# Designing a minibinder for a superoxide dismutase domain protein

The target was a superoxide dismutase copper/zinc binding domain-containing protein from Alphaproteobacteria.

Target sequence: MAACGQAASPDGDAAPSGAANVISETAASEDALAYGARARARLFGPDGERIGDVIAWQGRDGVLIEIAARDLPLGGHGVHIHGVGACDDVGVYTASGGHVGKDDGPHGLLHPDGAHRGDLPNLHVTAAGTTRVEFFSPLISVSELTDADGAALIIHTERDDWQTQPIGGAGARIACARFRPKT

Starting binder: MEVRRFTFPLQGNAVADFYAKGDRILWAQWYFPDDLPDAVTEEVREEVRRKVFRLYRELRRELRREAR

This is the structural model for those sequences.
């Protein structure tokens, strides 16, 4: 039996160094949901009203991101993690800066040299204007989202085509959730 | 490098998609049918998350084996 169900070592607020030591672990702990650090952010729409919440959960192999929201347009929307936790510029949201990882190469899953570490799947909104989605990224960490600059999750007006520079043709930023620094 | 998509049906009519380039998984997503988002309990969501994390590790292991 694995060591009494202990999950992988928690990294808490440790630096987002690549700890590649988990691949050869036994299967006994692989099924456990062992969340370390967690970050929550209120999601604000184009009018500055709170339309939902974003929760990021540090897992063993990456980050689970949960988004629940209302009052969004029907259809698909690009979603990205931006490097500055700033949502004060209501309806514009450019204060959040560029994507996390933008300096490491081009945007997009379909670009031969992509993607940015902050690139995420498109979010689908129902005809009722609601969404509840979950993404997993092995490319980011909660400590990165909650560092001194924080981070912002941005929802765009249009679908990300995963290739067009710099943001997949996703257009204006219509929703913003800031992750605040914490320890 | 060419992207590969791996799709897995899960509990609660969830579908999980994994996207990889070579031996690296870049991200995964999963979703439930549009017409029943309120019917999915937190228990089912947790079970799906557990399966997704298991599938991630199994797929990563398989992709790395292929790359050798």
């Amino acid at each position: 039996m694995a060591a009494c169900g202990q999950a992988a070592s928690p990294d808490g607020d440790a630096a987002p160094s690549g700890a590649a030591n988990v691949i050869s672990e036994t299967a006994a702990s692989e099924d456990a949901l062992a969340y370390g650090a967690r970050a929550r952010a209120r999601l604000f729409g184009p009018d500055g009203e709170r339309i939902g919440d974003v929760i990021a959960w540090q897992g063993r192999d990456g980050v689970l991101i949960e988004i629940a929201a209302r009052d969004l347009p029907l259809g698909g929307h690009g979603v990205h993690i931006h490097g500055v936790g700033a949502c004060d510029d209501v309806g514009v949201y450019t204060a959040s800066g560029g994507h996390v990882g933008k300096d490491d190469g081009p945007h997009g899953l379909l670009h031969p040299d992509g993607a940015h570490r902050g690139d995420l799947p498109n979010l689908h909104v129902t005809a009722a204007g609601t969404t509840r989605v979950e993404f997993f990224s092995p490319l980011i960490s909660v400590s990165e989202l909650t560092d001194a600059d924080g981070a912002a999750l941005i929802i765009h007006t249009e679908r990300d085509d995963w290739q067009t520079q710099p943001i997949g043709g996703a257009g204006a930023r219509i929703a913003c959730a800031r992750f605040r620094p914490k320890t | 490098m060419e992207v590969r998509r791996f799709t897995f049906p899960l509990q609660g009519n969830a579908v999980a998609d994994f996207y990889a380039k070579g031996d690296r998984i870049l991200w995964a997503q999963w979703y439930f049918p549009d017409d029943l988002p309120d019917a999915v309990t937190e228990e089912v969501r947790e079970e799906v998350r557990r399966k997704v994390f298991r599938l991630y590790r199994e797929l990563r292991r398989e992709l790395r084996r292929e790359a050798r």

Every structure and outcome here came from computation, and none was measured at the bench.

## The long helix and the target's Asp61

After F53L/R57F, the binder was predicted to lose affinity relative to the parent sequence. Leu53 still lay against the target's Leu33 and Phe136. But the binder's Arg57 had formed a salt bridge with the target's Asp61, and an uncharged ring could only rest beside that acid. The missing charge was a plausible cost.

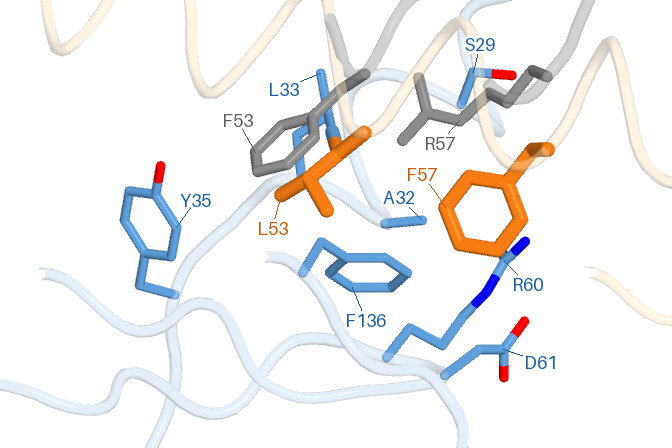
R57F and F53L near the target's Leu33, Arg60, Asp61 and Phe136, with old side chains gray, new ones orange and target residues blue. In every panel, a dashed line is a polar contact in that particular model; the description keeps to bonds found in a majority of the models.

Next came E42K/R50N/R57V, and the predicted verdict was detrimental. Valine hardly reached the target's Asp61, while Lys42 gave up the salt bridge that glutamate had made with the target's Arg132. Position 50 was peripheral before and after, so the lost charge pairs seemed the likelier cause.

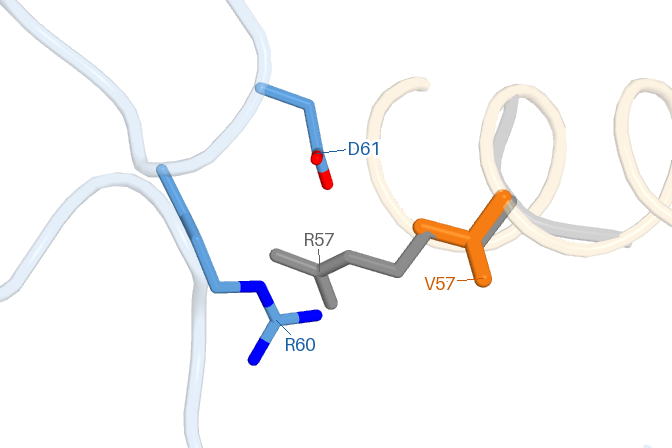
R57V beside the target's Arg60 and Asp61, with the old binder laid onto the new pose.

## The strands and the helix beside them

For Y19R/Q29N, the prediction was sharply reduced binding. The binder's Tyr19 had covered the target's Leu109 and Trp162, and Gln29 had lain along its Pro121 and Phe135. A charge may have suited that greasy surface poorly, but the variant could not be placed reliably, so its contacts were unknown.

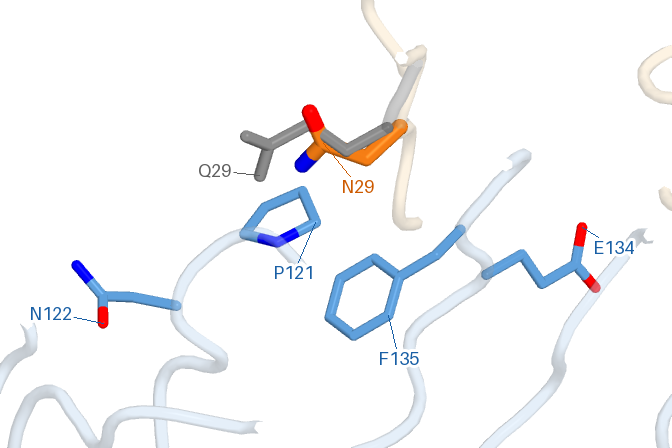
Q29N near the target's Pro121, Asn122, Glu134 and Phe135.

With K51Q/F53L, the binder showed a predicted gain in affinity, and this design became the parent sequence. Position 51 made no lasting contact either way. As the binder resettled, Leu53 kept the target's Phe136 and exchanged its Leu33 for Tyr35. Those contacts hardly explained the gain, but leucine's success here cast more suspicion on R57F in the first design.

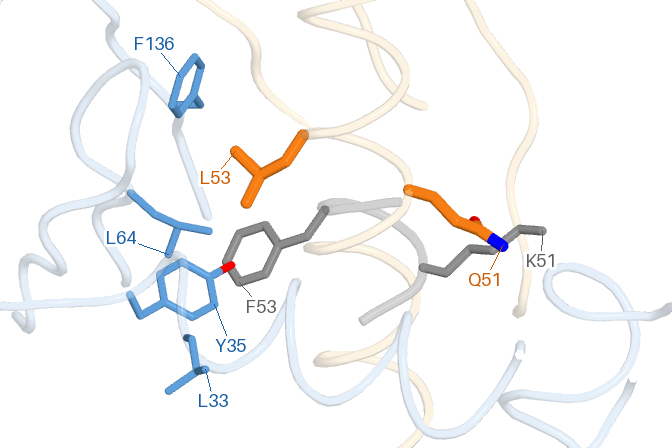
F53L and K51Q with the target's Leu33, Tyr35, Leu64 and Phe136.

Y19M/K21L/R45H was judged strongly detrimental to predicted binding, and it yielded no trustworthy complex. Look at what the binder gave up: the Tyr19 ring, the Arg45 salt bridge to the target's Glu134, and Lys21, which had hydrogen-bonded to the target backbone at Leu109, His111 and Gly114. A leucine side chain cannot donate such bonds.

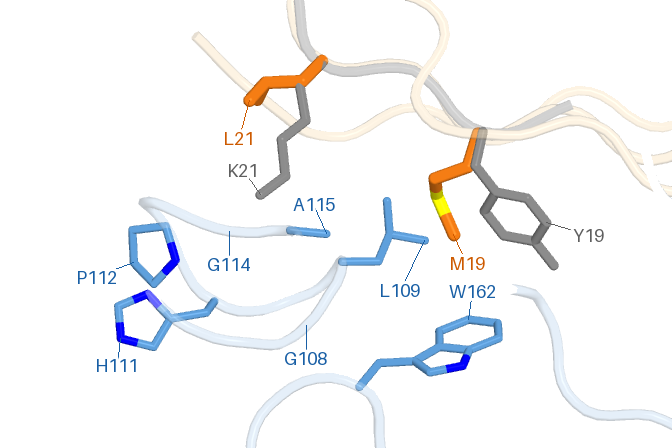
K21L and Y19M, laid onto the earlier pose, near the target's Leu109, His111, Gly114 and Trp162.

What about D17N/W27M/Q29K? It was predicted to enhance binding, and all three swaps were carried forward. Met27 let go of the target's Trp162 but kept its Leu109, Asp119, Leu120 and Pro121. Lys29 retained glutamine's contacts, added the target's Val133 and hydrogen-bonded to the backbone of its Asn122. Position 17 had no stable partner at this stage. The lysine was an appealing explanation, though it was never tested alone.

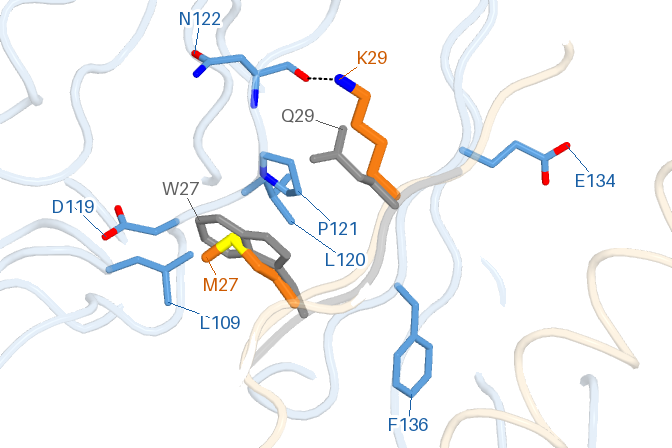
W27M and Q29K near the target's Leu109, Leu120, Pro121 and Asn122.

## The charged contacts and the paired strand

After K21R/R45I/R50N, predicted affinity fell far below that of the parent sequence. Arg21 kept bonds to the target backbone at Leu109 and His111 but missed Gly114, suggesting that this loop suited lysine's compact tip. Ile45 only grazed the target's Arg132, where arginine had rested, and the binder's Glu42 lost its salt bridge to that same residue. Position 50 stayed clear of the target.

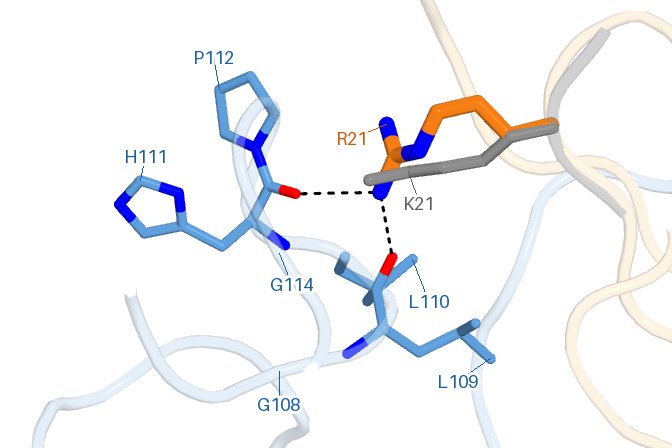
R21 of the K21R variant by the target's Leu109, His111, Pro112 and Gly114, with the old binder laid onto the new pose.

The verdict on R45N/R49N/R54P was a severe predicted loss, with no dependable placement. The binder's Arg49 had stretched across the target's Trp57 and Leu64 and paired with its Glu66 and Glu134. Asparagine offers neither that reach nor that charge. Shortening Arg45 may also have hurt, and proline at the noncontacting position 54 could have bent the helix.

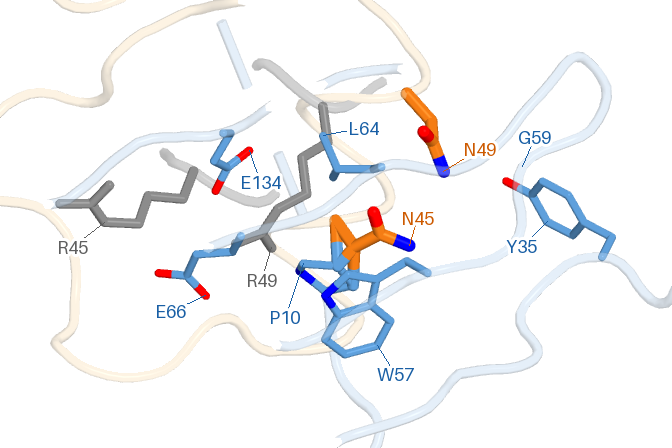
R49N and R45N near the target's Trp57, Leu64, Glu66 and Glu134.

The predicted call on A28M/E46A/R49F was much weaker binding, and the docking was uncertain. Phenylalanine could not replace Arg49's salt bridges, while Glu46 had merely brushed the target's Tyr35. The binder's Ala28 had paired backbone to backbone with the target's Phe136, so a larger side chain there might have crowded the strands.

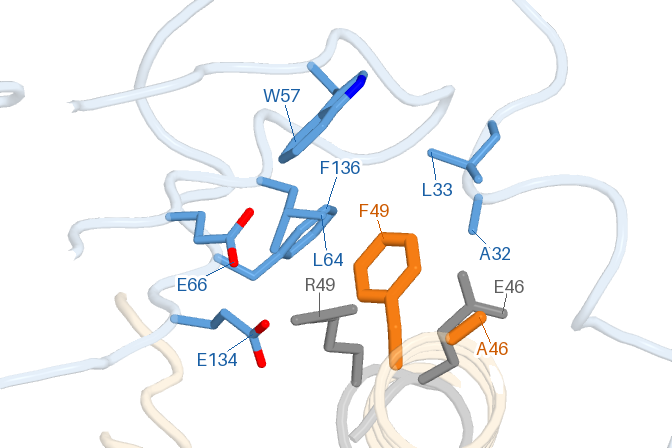
R49F and E46A with the target's Leu33, Trp57, Leu64, Glu66 and Glu134.

After M27E/K29E/R57I, the model showed a large drop in affinity. Glu27 gained a hydrogen bond to the target's Ser137 but put a charge among its Leu109, Leu120 and Pro121. Glu29 lost the bond to the target's Asn122 backbone, and Ile57 lost Asp61. The binder also shifted, with its Tyr19 and Lys21 slipping off the target's Leu109. One new hydrogen bond apparently could not pay for all that.

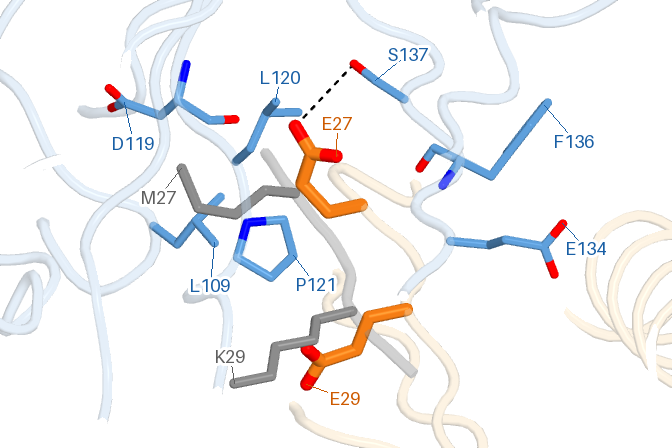
M27E and K29E near the target's Leu109, Leu120, Pro121 and Ser137.

L26Y/A28S/R49K came out as highly detrimental in the prediction, and no credible arrangement emerged. Tyrosine added bulk where the binder's Leu26 had fitted against the target's Leu109 and Leu139, and serine added a hydroxyl at the strand pairing. Lysine preserved the charge at 49, but may have been less able than arginine to span both target glutamates.

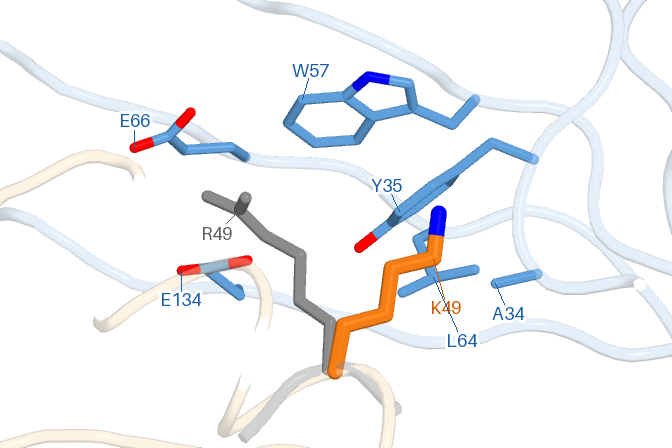
R49K, laid onto the earlier pose, near the target's Trp57, Leu64, Glu66 and Glu134.

For A28R/E46K/Y56K, binding was again expected to weaken greatly, and the complex was left unresolved. Arginine put a long, charged chain at the strand pairing, and Lys46 reversed a charge at the rim. Lys56 removed a ring that had lain against the target's Asp61, Phe136 and Pro138. Any of these could have contributed.

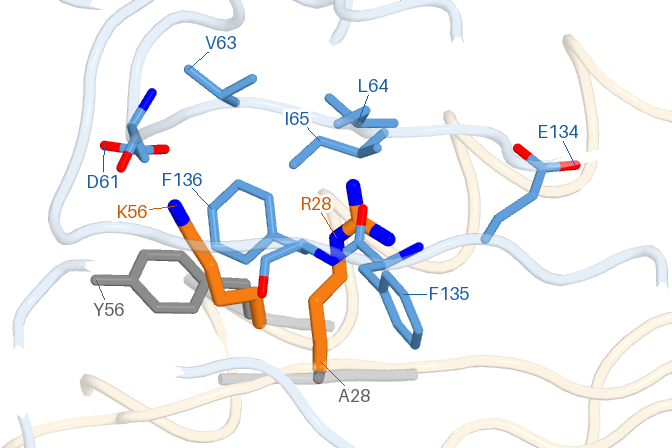
A28R and Y56K, laid onto the earlier pose, near the target's Asp61, Leu64 and Phe136.

## Side chains around the target's Glu134 and Phe136

After P9R/W30S/P37N, the binder gained predicted affinity, and this design became the parent sequence. The binder's Trp30 had touched the target's Leu64, Glu134, Phe135 and Phe136. Serine gave up that packing yet kept the backbone hydrogen bond to Glu134. Arg9 found no regular partner, and Asn37 only skimmed the target's Arg132. The contacts did not explain the gain. Perhaps shedding the bulky ring, or the prolines, let the binder settle more comfortably.

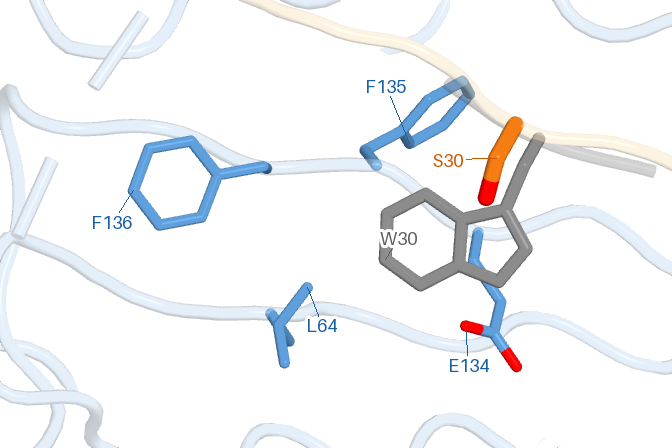
W30S beside the target's Leu64, Glu134, Phe135 and Phe136.

R5I/M27F/N37Q proved inconsequential for predicted binding and was not kept. Phe27 held methionine's contacts and added the target's Trp162, Ile5 lost arginine's contact with the target's Ser17, and Gln37 remained marginal. Position 27 seemed to accept several hydrophobic shapes, though gains and losses could have cancelled.

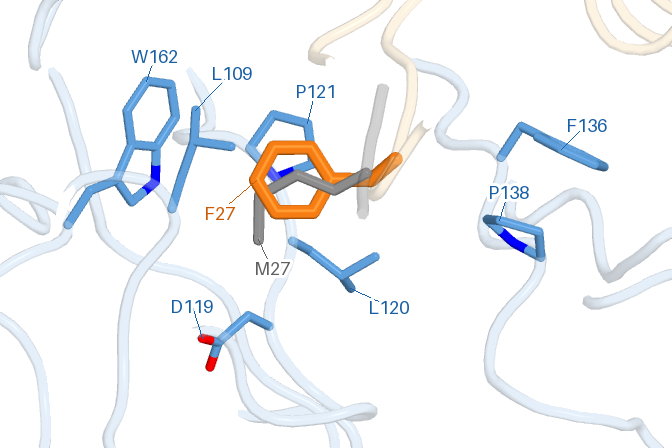
M27F among the target's Leu109, Leu120, Pro121 and Trp162.

With R49I/L53M, the prediction was far poorer binding. Ile49 kept only the target's Leu64, losing Tyr35, Trp57 and the salt bridges to Glu66 and Glu134. Met53 preserved leucine's contacts and added the target's Leu33. That pointed to position 49 as the main cost, even though the binder's Arg45 picked up a salt bridge to the target's Glu134.

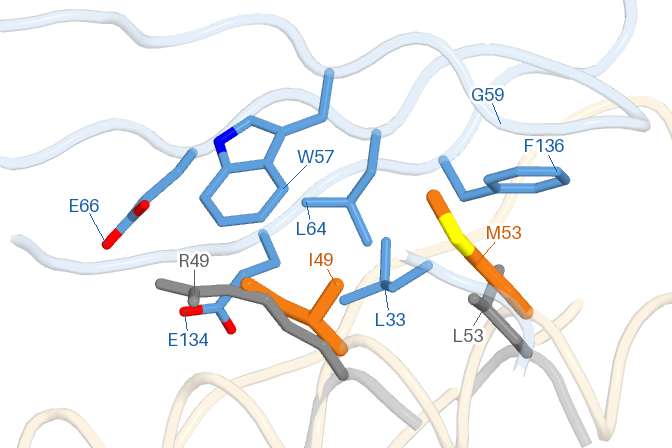
R49I and L53M near the target's Leu33, Trp57, Leu64, Glu66, Glu134 and Phe136.

## What this target wants

The best design carried P9R/D17N/W27M/Q29K/W30S/P37N/K51Q/F53L. It was predicted to bind far better than the starting binder, with a confidently modelled interface.

Final binder: MEVRRFTFRLQGNAVANFYAKGDRILMAKSYFPDDLNDAVTEEVREEVRRQVLRLYRELRRELRREAR

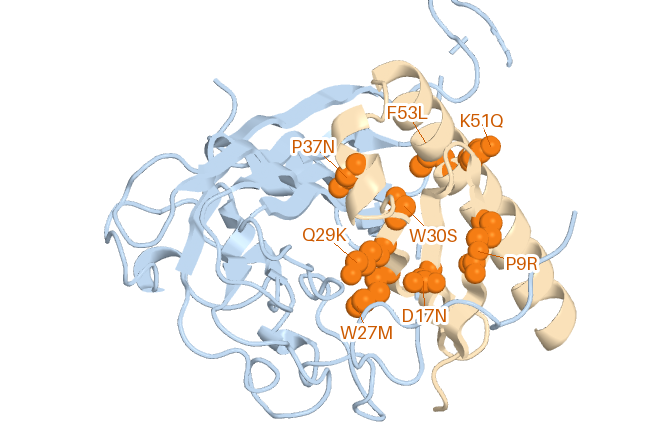
The final complex, with the target pale blue, the binder pale orange and side chains that differ from the start as orange spheres.

So what did the predictions favor? First came a binder strand paired with the target's Glu134 and Phe136, with alanine at 28 and no need for a large side chain at 30. Lys29 ran alongside, bonding to the target's Asn122 backbone and, in the final model, its Asp11.

Second was hydrophobic cover. The binder's Tyr19, Leu26 and methionine or phenylalanine at 27 surrounded the target's Leu109, while its Leu53 and Tyr56 met the target's Phe136.

Third were well-placed charges. The binder's Lys21 held the target's loop backbone, its Glu42 and Arg45 met the target's Arg132, its Arg49 bridged the target's Glu66 and Glu134, and its Arg57 and Arg60 paired with the target's Asp61.

The predictions argued against replacing the binder's Tyr19, Lys21, Ala28, Arg45, Arg49 or Arg57, and against acids at 27 and 29. Since swaps always came in groups, those preferences remained inferences from recurring patterns.